# Substitutions in an antibody Fv directed at RaiA

The target is RaiA, a bacterial ribosome-associated translation inhibitor. The modelled site lies mainly on its β-strands and extends onto a helix and nearby loops, mixing acidic, basic and hydrophobic side chains.

Target sequence: MQINLKTTNIQITPQTRDYAERKVNSLEKFILGMDESVQAWVELEKTTNHHQKGDIYRAEIQIRIPHYNRGARAEATHESLNEAIDDAHDEMKIELEKIKDKKISLARRGARLFKKFIPFLK

Starting Fv sequence: VH: EVQLVQSGAEVKKPGSSVKVSCKASGGTISNSEISWVRQAPGQGLEWMGGITPILARINYAQKFQGRVTITADESTSTAYMELSSLRSEDTAVYYCARQLTFGNREVSWGQGTLVTVSS VL: NFMLTQPHSVSESPGKTVTISCTRSSGKNKEFSVYWYQQRPGSAPTTVIYRGNNRPSGVPDRFSGSIDSSSNSASLTISGLKTEDEADYYCQSSTRSGSYWVFGGGTKLTVL

Backbone model:
């Protein structure tokens, strides 16, 4: 999977970059017909200057799947950057599974009956 | 920096439709999320729906489901919101709001479009 | 999904500090990413804070945001209040997938 990673208001270690990329690459198994056209965009951000608490981190993952003509986005915030990455990954897995289930259901419906319908699922 | 320019004010009769445009100048909407937000006189901000072209996603607030249609034309960098079966309570200023898909996810606002529905 | 609750109005003197709260009615703490908008009378909203504590270019650093995940709340803090800060302020958040926006009811800030 092609990954574009950006940081905002934070500097991350190579170890943290590798962790984020590994988590995102693990999502490939939830994409039918995985190929080079699938792209991910990852943003890791420090969102806060808390008055009394430590920093809050945000992780966002977006995946575009051209052969589905679809994509997904998931984000999470946490007091730990790695936990935010984990939580965003877990939400993205849910979103990819929804897309996959809808893709399978549409193919099944199309194979059985249907010629005259599905104008808005593009 | 992208600027959002909306179509001009409109006066409509009850039962008709209105289509408001929102053009992104100095950029494109293919990398954007466009939301439509309205504000009736003396009232707060109310989200109507949004479109994210790169995610092939359109969502509507339940209140407007069935009356609102949001579209985007990426070749002209223009988003549209159409509201049908207009009533007097639809008199409001209609705003488009843009958020980048990546990078700085700050929100930019259009100047607003006054739609007046009068008998 | 959820509601955002703001105080109806707040007031404070020039040079002082004000905090405007935004409380989410339900949802998980780690799903709470908040935007803040300023609206002066007769004008379109403008963004003063996005995603917790990010300021757009041109917004003074006396505007800051914070999140308290344990109480499902966010705050906009304006220090060194100026009369030009008198406006309506709205918080806004979305679902984790970004599919639905929710606005707070707005807070009228008066600078006395």
């Amino acid at each position: 999977m092609q990954i574009n990673l950006k940081t905002t208001n934070i500097q991350i270690t190579p170890q943290t970059r590798d962790y984020a990329e590994r988590k995102v690459n693990s999502l490939e198994k939830f994409i039918l017909g995985m190929d080079e056209s699938v792209q991910a965009w990852v943003e890791l951000e420090k969102t806060t200057n808390h008055h009394q608490k430590g920093d809050i981190y945000r992780a966002e993952i977006q995946i575009r799947i051209p052969h589905y003509n679809r994509g997904a986005r998931a984000e999470a915030t946490h007091e730990s950057l790695n936990e935010a990455i984990d939580d965003a990954h877990d939400e993205m897995k849910i979103e990819l599974e929804k897309i996959k289930d809808k893709k399978i259901s549409l193919a099944r419906r199309g194979a059985r009956l249907f010629k005259k319908f599905i104008p808005f699922l593009k | 920096e992208v600027q959002l320019v909306q179509s001009g004010a409109e006066v409509k009769k009850p039962g008709s439709s209105v289509k408001v445009s929102c053009k992104a100048s100095g950029g494109t909407i293919s990398n954007s999320e466009i939301s439509w937000v309205r504000q009736a006189p003396g009232q707060g901000l109310e989200w109507m729906g949004g479109i994210t072209p790169i995610l092939a996603r359109i969502n509507y607030a339940q209140k407007f489901q069935g009356r609102v249609t949001i579209t985007a034309d990426e070749s002209t960098s223009t988003a549209y919101m159409e509201l049908s079966s207009l009533r007097s309570e639809d008199t409001a200023v209609y705003y488009c709001a843009r958020q980048l898909t990546f990078g700085n996810r700050e929100v930019s606002w259009g100047q607003g479009t006054l739609v007046t529905v009068s008998s | 999904n959820f509601m955002l609750t703001q105080p109806h109005s707040v007031s404070e003197s020039p040079g002082k500090t004000v905090t405007i709260s935004c409380t989410r009615s339900s949802g998980k703490n780690k799903e709470f990413s908040v935007y803040w908008y300023q609206q002066r009378p007769g004008s379109a909203p403008t963004t003063v804070i996005y995603r917790g504590n990010n300021r757009p270019s041109g917004v003074p650093d006396r505007f800051s945001g914070s999140i308290d995940s344990s109480s499902n709340s966010a705050s906009l803090t304006i220090s060194g209040l100026k009369t030009e800060d008198e406006a309506d302020y709205y918080c806004q958040s979305s679902t984790r997938s970004g599919s639905y926006w929710v606005f707070g009811g707005g807070t009228k800030l008066t600078v006395l």

All structures and effects on binding are computed predictions, not measurements. Binder residues are marked HC (heavy chain) or LC (light chain), target residues are unmarked, and numbering is sequential along each chain. Each variant is built on, and compared with, the best design so far, called the template.

## HC L55Q and LC G98E

HC L55, in CDR-H2, rests against G71 and A72, while LC G98, in CDR-L3, only grazes R73. The substitutions are predicted to destabilize binding, and the template stays. No reliable pose emerges, so contacts cannot explain the result.

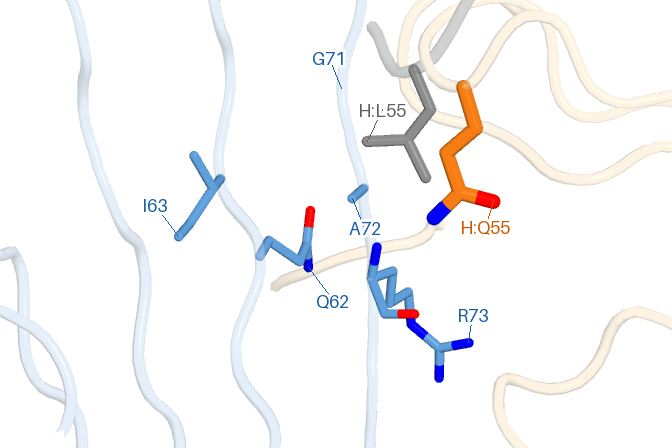
HC L55Q beside G71, A72 and R73, with the old side chain gray, the new one orange and target residues blue. Here and below, any dashes link polar atoms that lie close in one sampled model; the description keeps to bonds found in a majority of the models.

## HC A56G, HC F102Y and LC K30E

HC A56 contacts R70, HC F102 in CDR-H3 lies on W41 and Q62, and LC K30 in CDR-L1 has no steady partner. Predicted binding is impaired, and the variant is dropped. Its placement on the target is too uncertain to reveal which substitution is responsible.

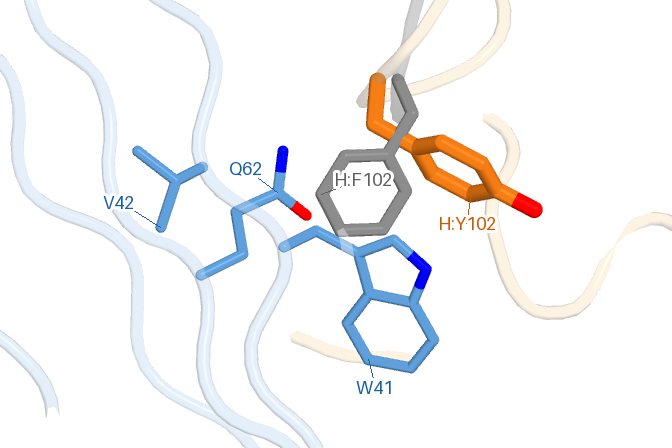
HC F102Y with W41, V42 and Q62.

## HC F102W and LC K30I

Tryptophan enlarges the HC F102 ring that meets W41 and Q62, and isoleucine replaces the unengaged LC K30. Against the target, the pair makes for a far better predicted binder, which becomes the template.

In a shifted pose, HC W102 spans K6, W41, V42 and E43, while LC I30 contacts E79 and hydrogen-bonds to T77 through its backbone. HC L55 gains a backbone hydrogen bond with G71, and LC S33 bonds to E75 as LC R96 loses a bond to that residue's backbone. The broader indole and the branched isoleucine probably cover more of the strands, although their contributions cannot be separated.

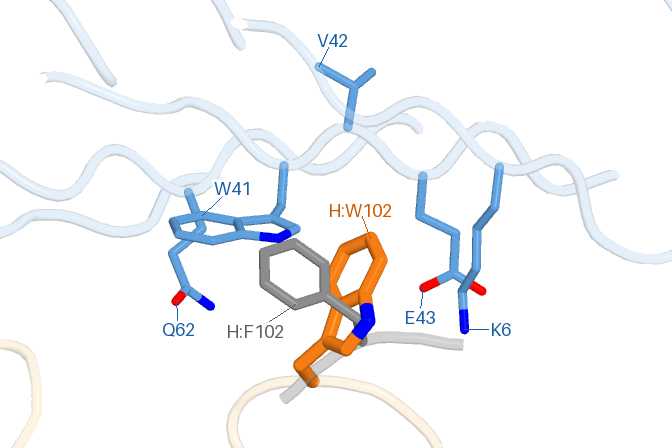
HC F102W with K6, W41, V42, E43 and Q62.

## LC R96F

LC R96, in CDR-L3, forms a salt bridge with D87, pairs backbones with E75, and also contacts A76 and E91. With phenylalanine here, the variant is expected to bind far more loosely than the template and is set aside. The pose moves, LC F96 touches only E75, and the LC S33 bond to E75 and LC S97 contact with E95 disappear. In this background, the arginine appears to hold the light chain in place.

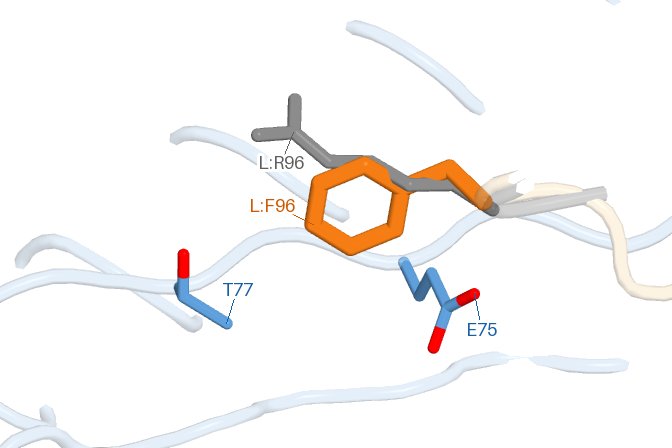
LC R96F near E75 and T77, with the old binder overlaid on the new pose.

## HC A56G, LC S33N and LC S94F

HC A56 sits against N69 and R70, LC S33 hydrogen-bonds to E75, and LC S94 makes no lasting contact. The combination is computed to destabilize binding and is not kept. In the shifted pose, HC G56 and LC N33 merely brush the former partners, and LC F94 stays unengaged. Losing the alanine methyl group or the serine hydrogen bond may contribute.

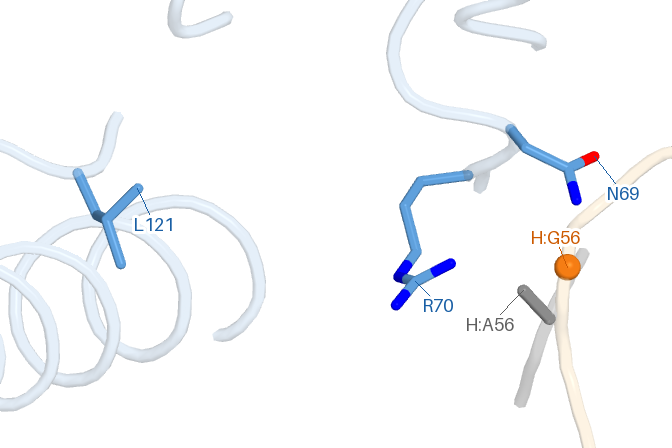
HC A56G with N69, R70 and L121.

## LC F32L, LC R96K and LC G98P

LC F32 bonds to T77 through its backbone, LC R96 bridges to D87, and LC G98 skims R73. Modelled binding is greatly impaired, so the template stands.

The pose shifts, taking LC L32 to N9 and T47 and LC K96 near the like-charged R58, while LC P98 has no steady contact. HC I54 takes over the G71 backbone bond, and LC S33 loses its bond to E75. Positive charge alone seems insufficient at LC 96, though proline could also distort the loop.

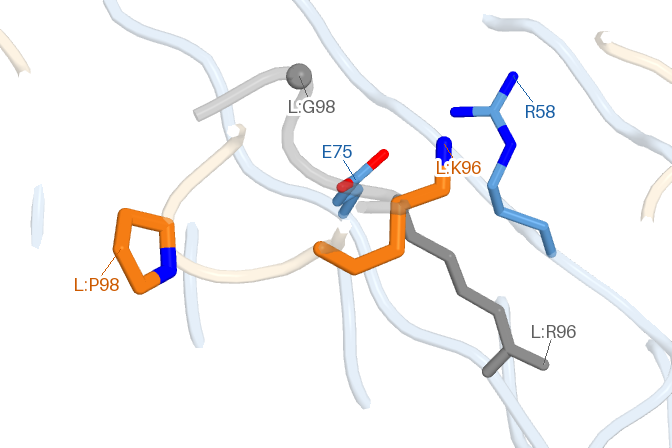
LC R96K and LC G98P with R58 and E75, the old binder overlaid on the new pose.

## LC N29I, LC N53Q and LC R96F

LC N29 lacks a steady partner, LC N53 in CDR-L2 grazes T48, N49 and H50, and LC R96 engages E75, A76, D87 and E91. Together, the substitutions make for a better predicted binder and the next template.

LC F96 keeps the E75 backbone bond and lies against A76 and E91. LC Q53 contacts T48, while LC I29 remains unengaged. Framework residue LC I67 now meets I56, and LC S97 meets E91. Since LC R96F alone is strongly unfavorable, one or both companions probably let the ring settle without displacing the Fv, perhaps through glutamine's longer reach.

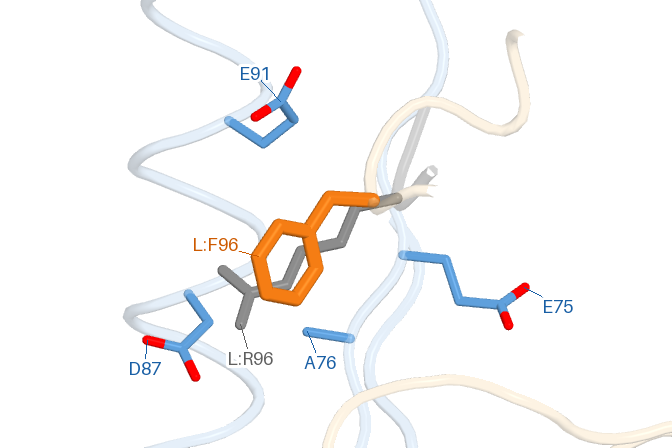
LC R96F with E75, A76, D87 and E91.

## HC W102Y and LC S33D

HC W102 covers K6 and W41 through E43, and LC S33 bonds to E75. The variant is predicted to be a far looser binder than the template and is discarded. There is no dependable pose to interpret, though aspartate could repel E75 and tyrosine may fit the tryptophan's site poorly.

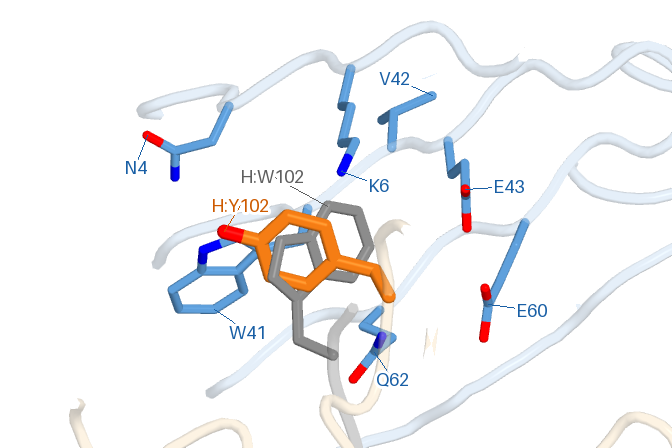
HC W102Y with K6, W41, V42 and E43.

## HC W102F, HC R105Y and LC E31G

HC W102 occupies the W41 patch, HC R105 lies near the like-charged R73, and LC E31 makes backbone bonds to T77 close to the acidic D87. The change is modelled as destabilizing for binding, and the template is retained.

HC F102 keeps the same partners, HC Y105 hydrogen-bonds to E43 and E60, and LC G31 preserves the T77 bonds. However, HC L55 loses A72 and LC S97 loses E91. The smaller ring at HC 102 may bury less surface, but no substitution is isolated.

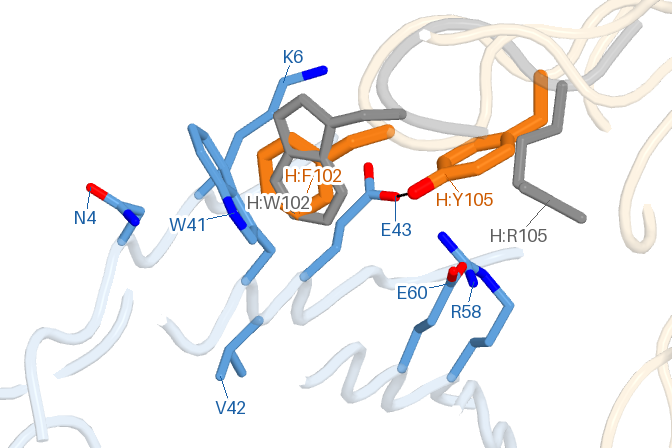
HC W102F and HC R105Y with K6, W41, E43 and E60.

## LC S33P

Proline removes the hydroxyl and backbone NH of LC S33, which bonds to E75. Predicted binding is severely impaired, and the serine stays. LC P33 hardly reaches E75, the pose shifts, and LC I30 loses T77 and E79. New CDR-H3 interactions with K6, E43 and R64 do not compensate. The serine likely anchors CDR-L1, whose shape proline may also strain.

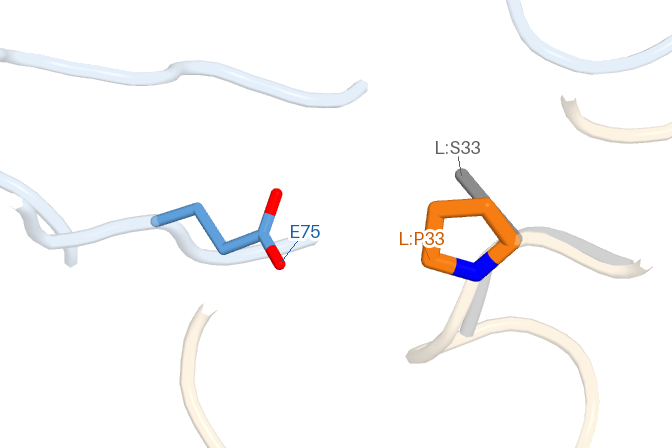
LC S33P beside E75, with the old binder overlaid on the new pose.

## LC W101Q

LC W101, in CDR-L3, has no persistent target contact. Glutamine here makes for a better binder in the prediction and is carried forward. LC Q101 is equally unengaged, but HC R105 gains a salt bridge with E43 and HC A56 contacts N69, while HC L55 loses A72. The benefit is presumably indirect, perhaps an adjustment in how the two chains' loops pack together.

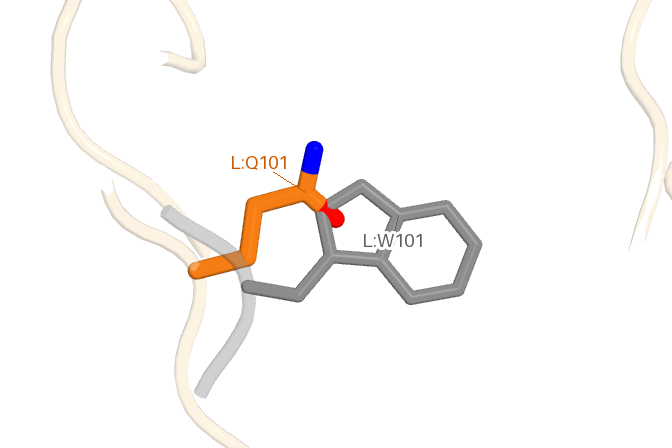
LC W101Q, with no target residue near enough to be drawn.

## HC L55M, HC R57S and HC G103D

HC L55 rests on G71 and pairs with its backbone, HC R57 brushes G71 and R73, and HC G103 grazes K6. The resulting Fv is expected to bind more loosely than the template and is not adopted.

HC M55 adds contacts with Q62, A72 and R73, HC S57 disengages, and HC D103 still only grazes K6. HC W102 gains a backbone bond to K6, but HC R105 approaches that lysine's like charge and HC A56 loses N69. These mixed changes offer no clear explanation.

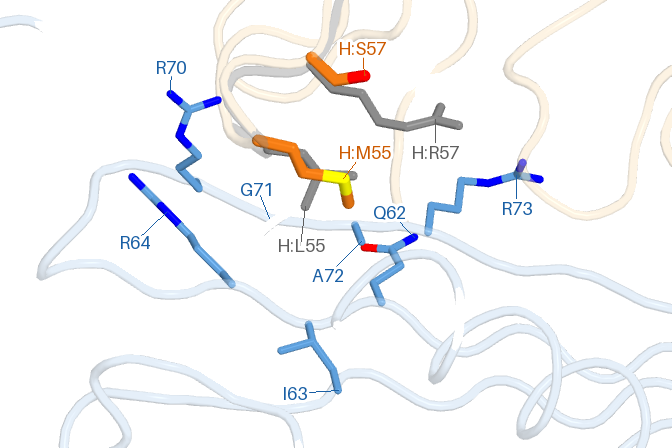
HC L55M and HC R57S with Q62, G71, A72 and R73.

## HC I54N and LC S97R

HC I54 leans on R64, and LC S97 contacts E91 and E95 on the helix. The pair is computed to be strongly destabilizing for binding and is dropped. LC R97 forms salt bridges with both glutamates but sits near K98, while HC N54 scarcely meets R64. Lost hydrophobic packing, repulsion from K98, or both may outweigh the new ion pairs.

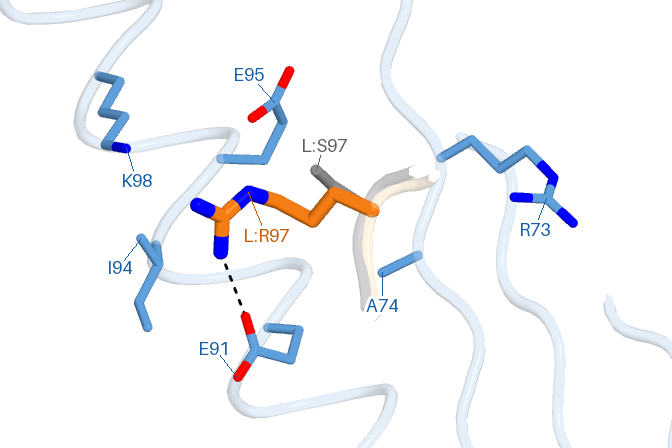
LC S97R with E91, E95 and K98.

## HC W102N, LC I30D and LC N54K

HC W102 covers K6, W41 and V42, LC I30 contacts I56, T77 and E79, and LC N54 hydrogen-bonds to E45. Modelled binding is heavily impaired, leaving the template unchanged. The Fv adopts a different pose, with HC N102 at R17, the LC D30 backbone bonded to R22, and LC K54 unengaged. Removing hydrophobic anchors from both chains plausibly costs it the original site.

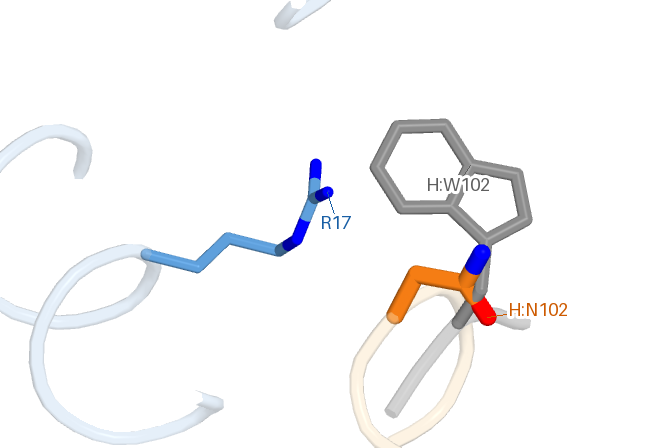
HC W102N near R17, with the old binder overlaid on the new pose.

## HC I54D, LC F32L and LC R51Y

HC I54 lies against R64, the LC F32 backbone bonds to T77, and LC R51 bridges to E45 while resting on R58. These substitutions make for a far worse predicted binder and are not kept.

HC D54 forms a salt bridge with R64, whereas LC Y51 keeps R58 but loses E45. LC L32 only skims T77, and LC E31 loses its backbone pairing there. The weakened light-chain contacts may matter, and an ion pair may be a poor replacement for isoleucine packing.

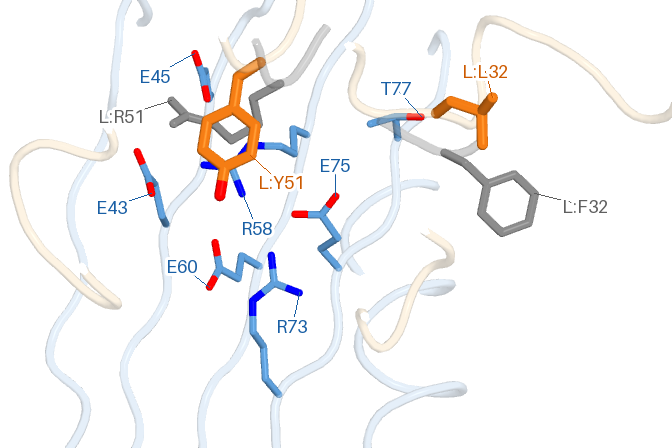
LC R51Y and LC F32L with E45, R58, E75 and T77.

## The final design and what RaiA favors

The best design is the LC W101Q variant, which also carries HC F102W and LC N29I, K30I, N53Q and R96F. It is predicted to bind far better than the starting Fv, with a confidently modelled interface.

Final sequence: VH: EVQLVQSGAEVKKPGSSVKVSCKASGGTISNSEISWVRQAPGQGLEWMGGITPILARINYAQKFQGRVTITADESTSTAYMELSSLRSEDTAVYYCARQLTWGNREVSWGQGTLVTVSS VL: NFMLTQPHSVSESPGKTVTISCTRSSGKIIEFSVYWYQQRPGSAPTTVIYRGQNRPSGVPDRFSGSIDSSSNSASLTISGLKTEDEADYYCQSSTFSGSYQVFGGGTKLTVL

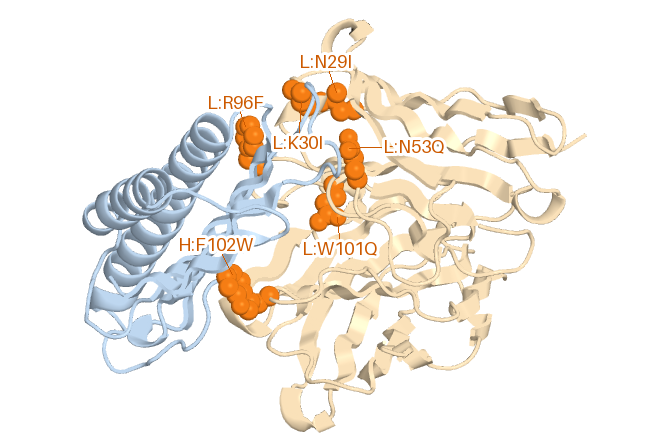
The final complex, with the target pale blue, the binder pale orange and side chains that differ from the start as orange spheres.

On the heavy chain, the predictions favor tryptophan at HC 102 over K6, W41 and V42, and nonpolar side chains at HC 54 to 56 against R64, G71, N69 and F120. HC R105 supplies positive charge for E43 and E60.

On the light chain, they favor a hydrophobic residue at LC 30 against I56 and E79, CDR-L1 backbone bonds to T77, and serine at LC 33 for E75. LC R51 and LC N54 provide polar partners for E45, and LC Q53 reaches T48. Phenylalanine suits LC 96 when accompanied by LC I29 and LC Q53, and glutamine is preferred to tryptophan at LC 101.

The predictions disfavor proline at LC 33, LC R96F on its own, and combinations that shrink HC 102, put glycine at HC 56 or make the hydrophobic anchors polar, even when new salt bridges or hydrogen bonds form. Most of these preferences come from grouped substitutions, so they are less certain for any single position.